# Mutating a minibinder against a bacterial YdhG-like protein

The target was a bacterial YdhG-like domain-containing protein.

Target sequence: MSQPINTVEEYMAQLPGDRKEDLARLRELIHQVAPNAKEIIKYKMPYYEQNGPLCAFASQKNYISLYILNTPVLQKNADLLGKLNIGKGCIRFKSIDRLPLDAIKKILKESVDANLAHYNDHC

Starting binder sequence: SNMSLKERIEYFKNLAASLISDPEGASKKDIRSAIRMAKRLIKEAADKDKGVLYMLLDPLQIMLQ

Folding the sequences together gives this model.
Amino acid sequence: MSQPINTVEEYMAQLPGDRKEDLARLRELIHQVAPNAKEIIKYKMPYYEQNGPLCAFASQKNYISLYILNTPVLQKNADLLGKLNIGKGCIRFKSIDRLPLDAIKKILKESVDANLAHYNDHC
Amino acid sequence: SNMSLKERIEYFKNLAASLISDPEGASKKDIRSAIRMAKRLIKEAADKDKGVLYMLLDPLQIMLQ
Repeated sequence: MSQPINTVEEYMAQLPGDRKEDLARLRELIHQVAPNAKEIIKYKMPYYEQNGPLCAFASQKNYISLYILNTPVLQKNADLLGKLNIGKGCIRFKSIDRLPLDAIKKILKESVDANLAHYNDHC
Repeated sequence: SNMSLKERIEYFKNLAASLISDPEGASKKDIRSAIRMAKRLIKEAADKDKGVLYMLLDPLQIMLQ
């Protein structure tokens, strides 16, 4: 019987050590860029909202998936990610040491700004 | 009666969450069906809904491999 995971701390506790360290650094990066984002477990993964869906991440068998929920922001900035494996809404990487952190910060910041702009249009 | 696009997206989100939460119990037939549903919904959805659809499509495709 699998143990339910209801918090990001619980999610992190289930990870092997090297994966846990990498995702803790990713979690801290998200917090630095978006300190007011709501952090929850949704769809069985750490999931972030600020004026709408922001990002999520998941530990996969062979890599980490970082999901950027504003897919136009990801695609606009894809050239900054170099040789990383980039899907329509995700960045896939094996170690955070290979992640261009300044590019990731830029993508997250633009995603926060895009969410705010969209939210204000509906108010 | 026919489901609206919003209802179909919500149905897919719940189905995907269920499959992802029990990968050993999920049949490949159900995973393929969910993948086809996601791809169709992505074509129909507004931009604001596409990100979550792509996010859920990723683990479903991994589970199929």

All structures and binding effects here are model predictions, and experiments might show something different.

## Y54H+L56M

The predicted affinity of the Y54H+L56M variant came out far behind that of the starting binder, which remained the running best. Both mutations lay in helix 3. H54 rested against target K88 as the tyrosine had, and M56 took over the leucine's contact with target Y43. Histidine offers a lysine less ring surface, and methionine is more flexible than leucine, but the unchanged partners did not reveal which mutation was costly.

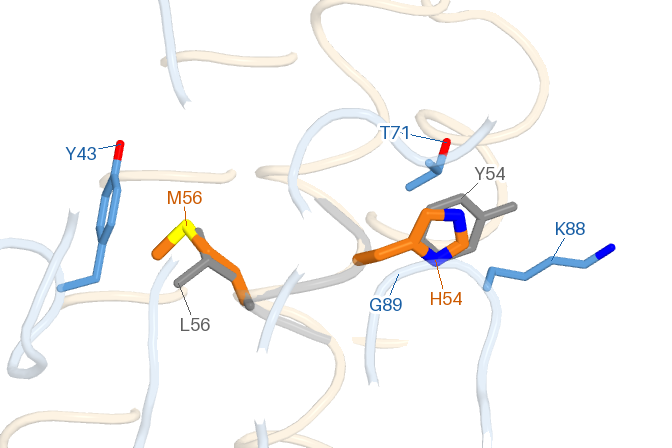
Y54H+L56M near target Y43, T71, K88 and G89, with old side chains in gray, new ones in orange and target residues in blue. In every panel, a dashed line is a polar contact in that particular model; a bond that most other predictions lack is treated as absent in the text.

## S21A+V52A

Applied to this binder, S21A+V52A was predicted to be beneficial, and the variant became the running best. In helix 1, S21 had leaned on target K44, which alanine only grazed. In helix 3, V52 had met target Y43 and L69, while A52 just brushed L69. Binder D47 also gained contact with target P72. Alanine favors helices more than serine or valine does, which may have helped, though this variant could not separate the two mutations.

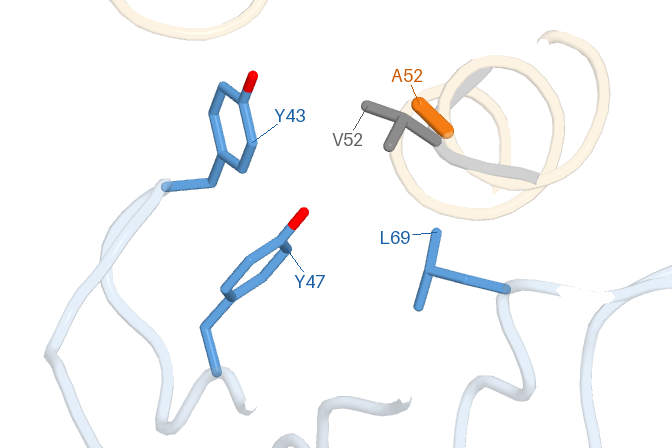
V52A beside target Y43, Y47 and L69.

## A21S

For predicted binding, A21S was harmful. Restoring serine renewed the fuller contact with target K44, and binder K13 and I62 picked up target Y43 and Y63, respectively. However, binder A17 lost target Y43, I20 lost K44, and D47 lost P72. This reversal showed that alanine was preferred over serine with A52 present, so A21 was kept.

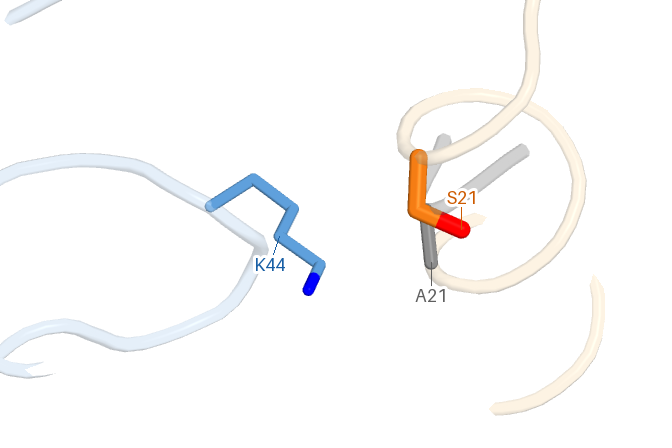
A21S next to target K44.

## D58V

Once D58V was in the sequence, predicted affinity was far lower. In helix 3, the aspartate had hydrogen-bonded to target S65 and Y67 and formed a salt bridge with R92. Valine still lay against Y67 but had no charge or polar atoms to offer, which probably explained the loss. Binder I62 also left target Q60, and new contacts with target H118 and T71 did not compensate.

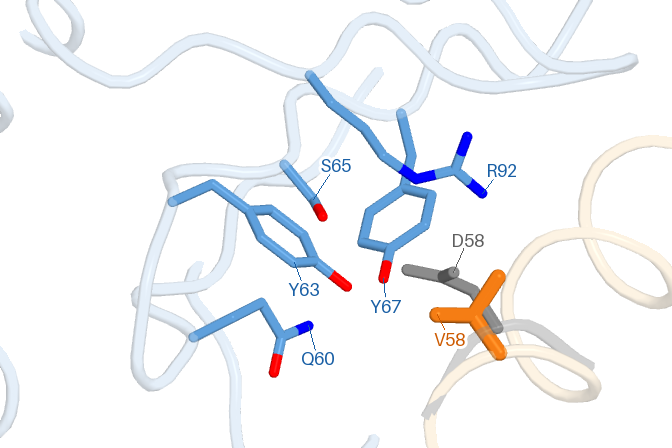
D58V among target Q60, Y63, S65, Y67 and R92.

## S33A

Here S33A kept predicted binding steady. Position 33 sat in helix 2, and neither serine nor alanine made lasting contact with the target. Removing a hydroxyl away from the interface apparently mattered little, and the mutation was not carried forward.

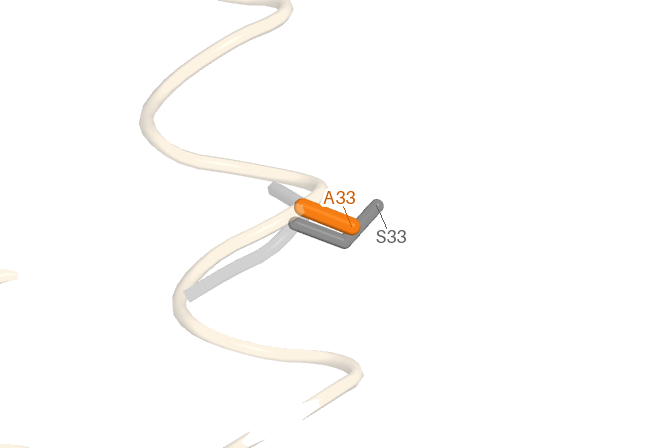
S33A, with no target residue close enough to be drawn.

## K28R

The computed affinity of the K28R variant came out about even with the running best. This second helix 2 mutation exchanged one long, positive side chain for another, and neither engaged the target consistently. The binder kept its lysine.

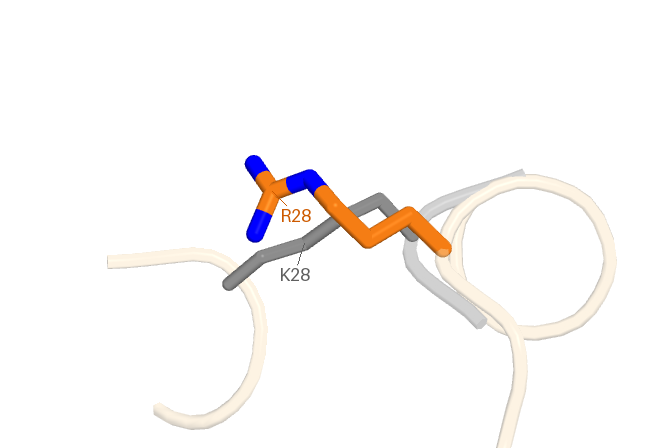
K28R, with no target residue near enough to show.

## M55R

In this binder, M55R was predicted to be severely detrimental. M55, in helix 3, had nestled among target Y43, M45, Y47, Y67 and L69, a hydrophobic and aromatic patch well suited to a flexible, nonpolar side chain. With arginine, the binder could not be placed reliably on the target. The likely cause was the cost of burying a charge there, so M55 stayed.

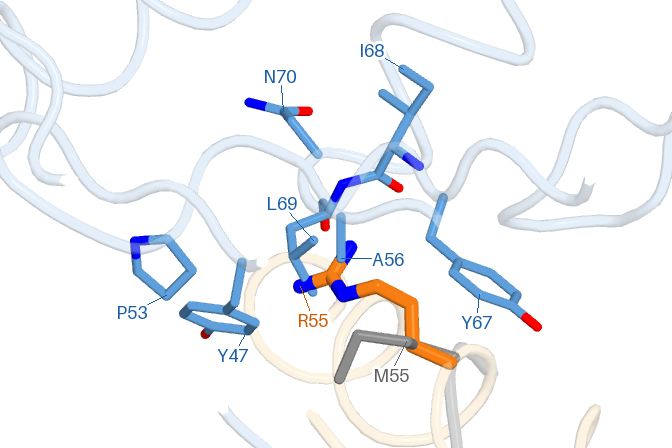
M55R laid onto the earlier design's pose, near target Y47, A56, Y67 and L69.

## A17I

For modelled binding to the target, A17I was unfavorable and was dropped. The helix 1 alanine had sat against target Y43, and isoleucine reached K44 as well. Binder K13 gained a hydrogen bond to target Y43, but I20 lost target K44 and D47 lost target P72. The branched side chain may have disturbed a close fit between helix 1 and this target loop.

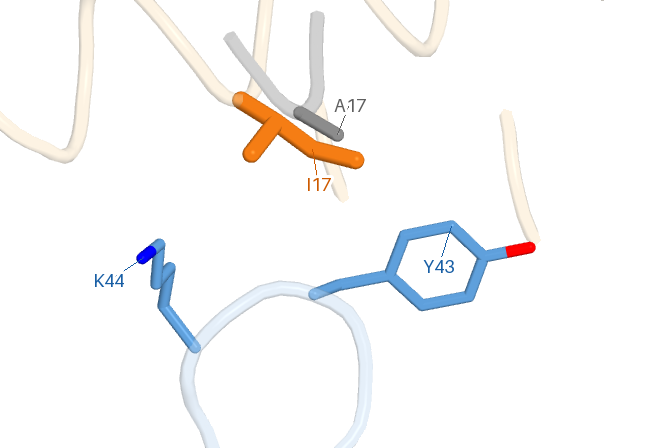
A17I against target Y43 and K44.

## A21K

With A21K in the sequence, expected affinity was essentially unchanged. Lysine, like alanine, only skimmed target K44. Placing a positive charge near another might have been costly, but a long side chain can turn its tip toward solvent. The running best retained A21.

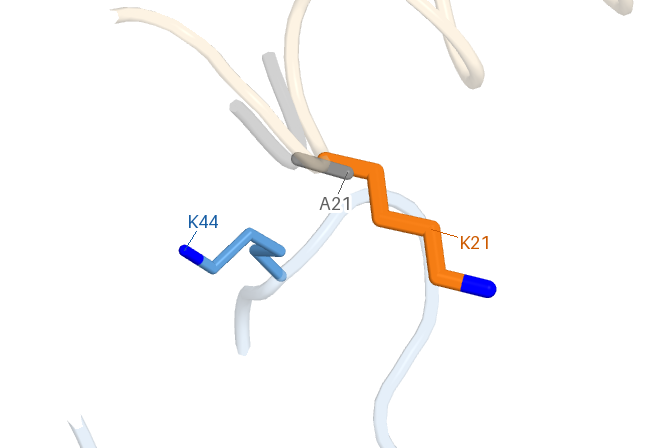
A21K alongside target K44.

## L56V

L56V held predicted binding about level and was not adopted. The shorter valine preserved helix 3's contact with target Y43, while binder I20 gained that tyrosine and D47 lost target P72. The full length of leucine therefore seemed unnecessary at position 56.

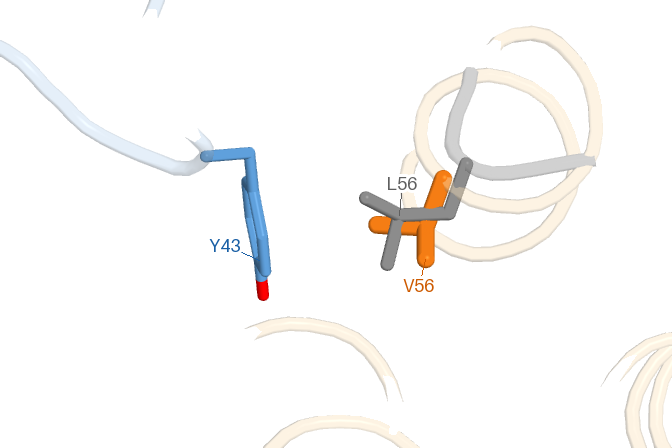
L56V beside target Y43.

## K13A+A17Q

Set against the running best, the K13A+A17Q variant came out far behind in predicted affinity. In helix 1, K13 had only grazed target Y43, and both A13 and Q17 now rested on it. Binder Y54 gained target T71, but contacts with target K44, P72 and Q60 were lost. Crowding at position 17 would fit the A17I result, although removing the lysine could also have contributed.

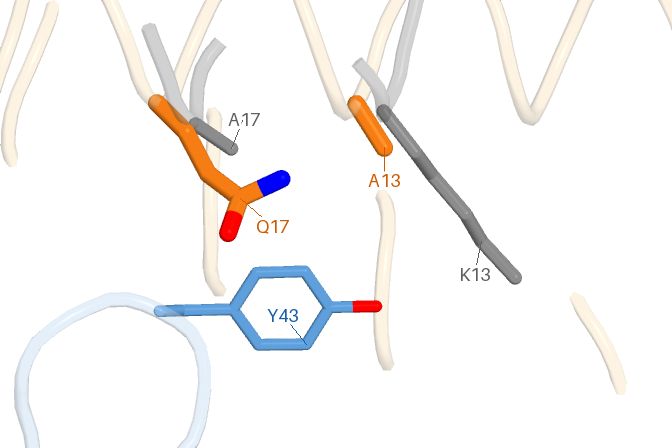
K13A+A17Q around target Y43.

## A52L+L56A

Applied together, A52L+L56A was predicted to be neutral and was not retained. Where A52 had just brushed target L69, leucine settled against target Y47, P53 and L69. Binder A56 still met target Y43, I20 gained it, and Y54 gained target T71 and G89. Extra nonpolar bulk at one helix 3 position may have offset its removal at the other, or neither may have mattered much.

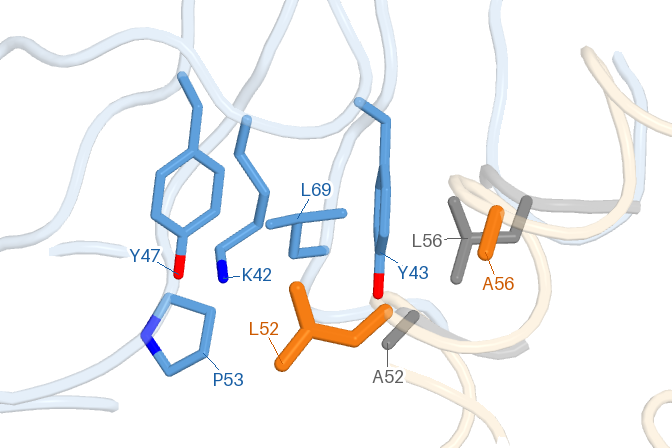
A52L+L56A near target Y43, Y47, P53 and L69.

## D58F

For predicted binding, D58F was very harmful, and the aspartate stayed. Its hydrogen bonds to target S65 and Y67 and its salt bridge with R92 gave way to a complex with no dependable arrangement. Phenylalanine could supply none of those bonds, and its ring was probably too bulky for this polar site.

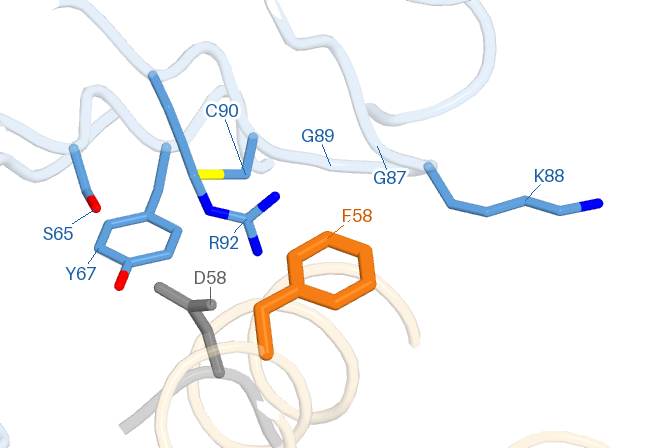
D58F near target S65, Y67, K88 and R92.

## K13V+Y54M

Once K13V+Y54M was introduced, modelled affinity was much lower, and the pair was discarded. V13 met target Y43 more fully than the lysine had, but binder A17 lost that contact. M54 found no stable partner, whereas the tyrosine had lain against target K88. An aromatic ring suits the long carbon chain of lysine, so its loss was a plausible cause, though K13V could not be excluded.

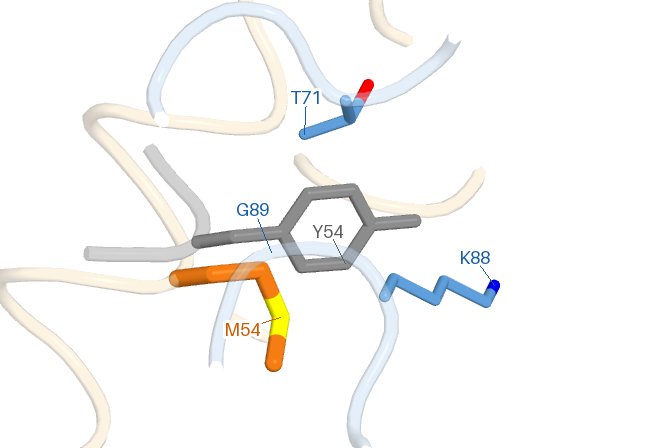
Y54M near target T71, K88 and G89.

## I20L+D58S

Here I20L+D58S lowered predicted binding, leaving the running best in place. I20 had rested against target K44, while leucine only skimmed Y43 and K44. Binder S58 still touched and hydrogen-bonded to target Y67 but lacked the bonds to S65 and R92. Keeping a hydrogen bond may have made serine milder than valine or phenylalanine, though its effect could not be separated from I20L.

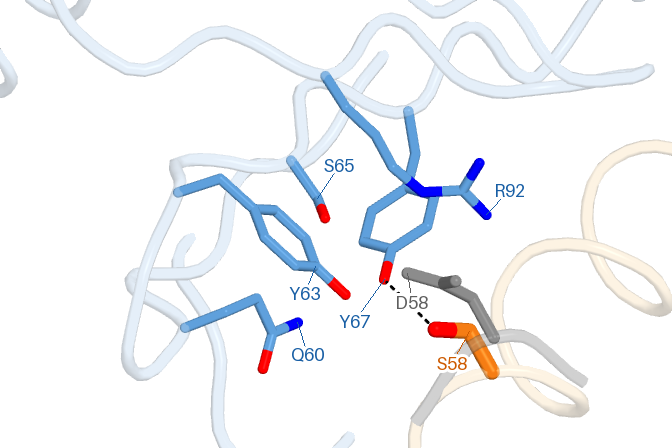
D58S among target Q60, Y63, S65, Y67 and R92.

## G51N+D58E

The predicted affinity of the G51N+D58E variant fell far behind the running best. In helix 3, G51 had lightly touched target L69 and T71, whereas asparagine lay against L69 and hydrogen-bonded to its backbone. Binder E58 kept the aspartate's partners and added a hydrogen bond to target Y63. Yet the binder shifted on the target, and D47 lost target P72. The added bonds did not explain the outcome; either longer side chain may have forced a poorer fit. Neither was kept.

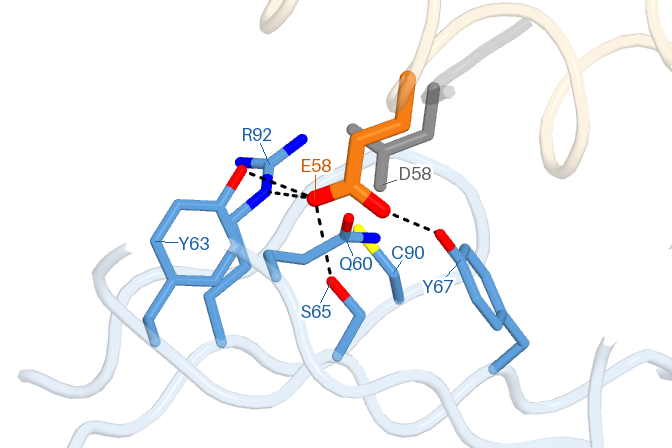
D58E among target Y63, S65, Y67 and R92.

## P59V

In this binder, P59V was predicted to be beneficial, and it joined A21 and A52 in the running best. The proline had grazed target Y67, and valine lightly touched both M45 and Y67. Binder I20 gained target Y43, while D47 lost target P72. These modest changes hardly explained the gain. Proline lacks the backbone NH needed for helical hydrogen bonding, so replacing it may have steadied helix 3 near M55 and D58.

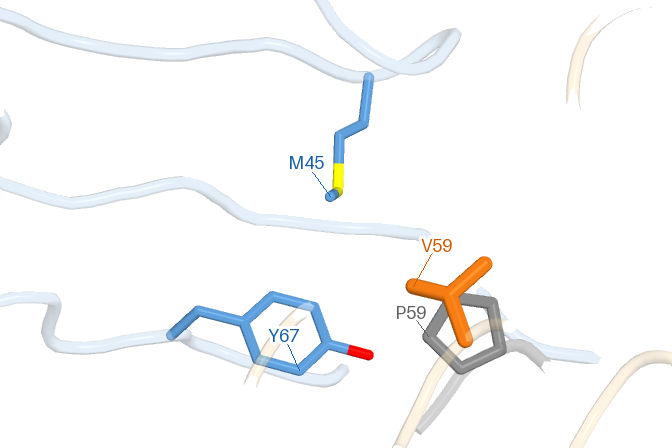
P59V beside target M45 and Y67.

## G51W+A52V

For computed binding, G51W+A52V was harmful and was not carried forward. Tryptophan spread across target L69, N70 and P72, where glycine had made only light contact. Binder V52 met target Y43 and P53 in place of alanine's slight touch on L69, and K48 gained a hydrogen bond to target H118. Broader contact again brought no benefit. As with G51N, position 51 may have lacked room, but the return of V52 was another possible cause.

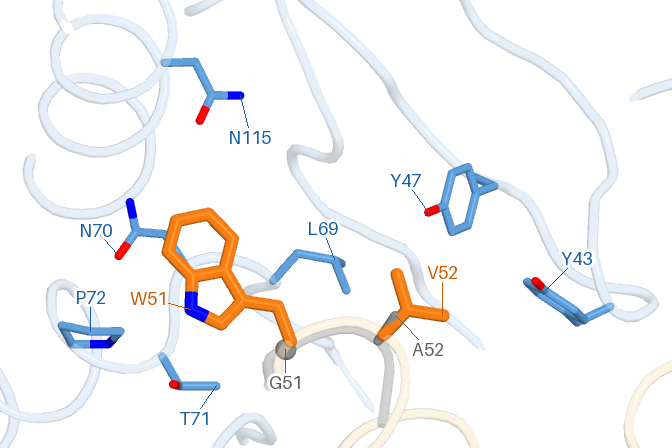
G51W+A52V near target Y43, L69, N70 and P72.

## A21D

With A21D in place, predicted affinity was about the same, so alanine stayed. A faint contact with target K44 became a hydrogen bond involving backbone, but no salt bridge appeared. Since alanine, lysine and aspartate fared alike, charge seemed unimportant here, and the poorer result with serine remained unexplained.

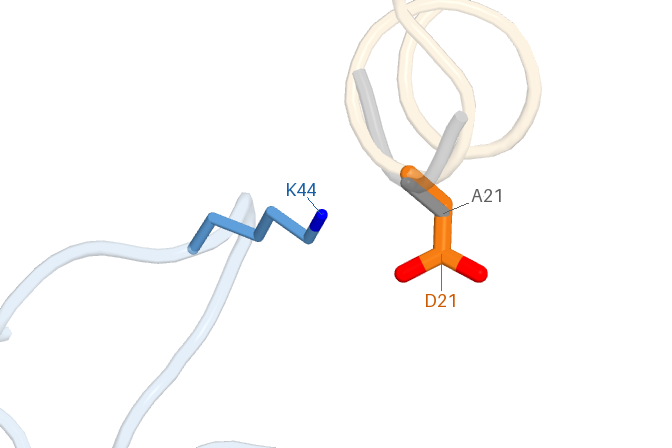
A21D next to target K44.

## The final design

The best design overall carried S21A+V52A+P59V. It was predicted to bind far better than the starting binder, and its interface was modelled with confidence.

Final binder sequence: SNMSLKERIEYFKNLAASLIADPEGASKKDIRSAIRMAKRLIKEAADKDKGALYMLLDVLQIMLQ

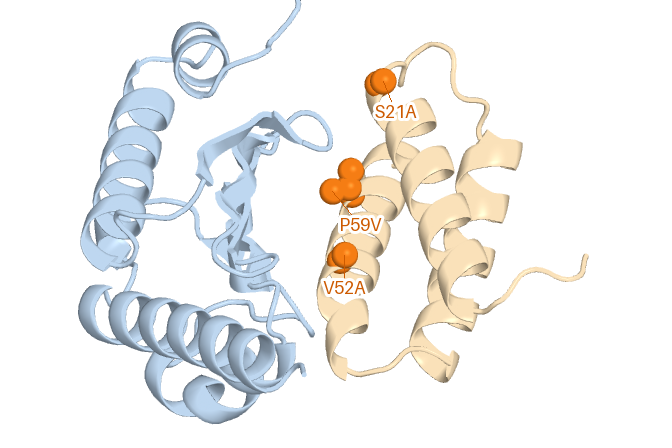
The whole final complex, with the target in pale blue, the binder in pale orange and the side chains that differ from the start as orange spheres.

## What this target wants from a binder

The predictions favored an interface built on helix 3, with a nonpolar anchor beside a charged one. Binder M55 filled the patch formed by target Y43, M45, Y47, Y67 and L69, where arginine fared very badly. Binder D58 paired with target R92 and hydrogen-bonded to Y67. Every variant replacing it lost ground, and the single mutations argued clearly against hydrophobic side chains there.

Around these anchors, the predictions favored keeping binder Y54 against target K88, although it was only replaced alongside other mutations. Position 56 tolerated a smaller nonpolar side chain against target Y43, and position 59 preferred valine to proline. Binder I62 rested on target Q60 but was never mutated.

In helix 1, the favored arrangement was a small A17 against target Y43, I20 against target Y43 and K44, and alanine rather than serine at position 21, where lysine and aspartate were also tolerated. The helix 2 mutations made little difference. The predictions discouraged enlarging position 17 and, less certainly, replacing K13 or G51, which were only changed in pairs. Extra contacts alone were a poor guide: the favored design preserved its anchors and adopted side chains that probably suited its helices better.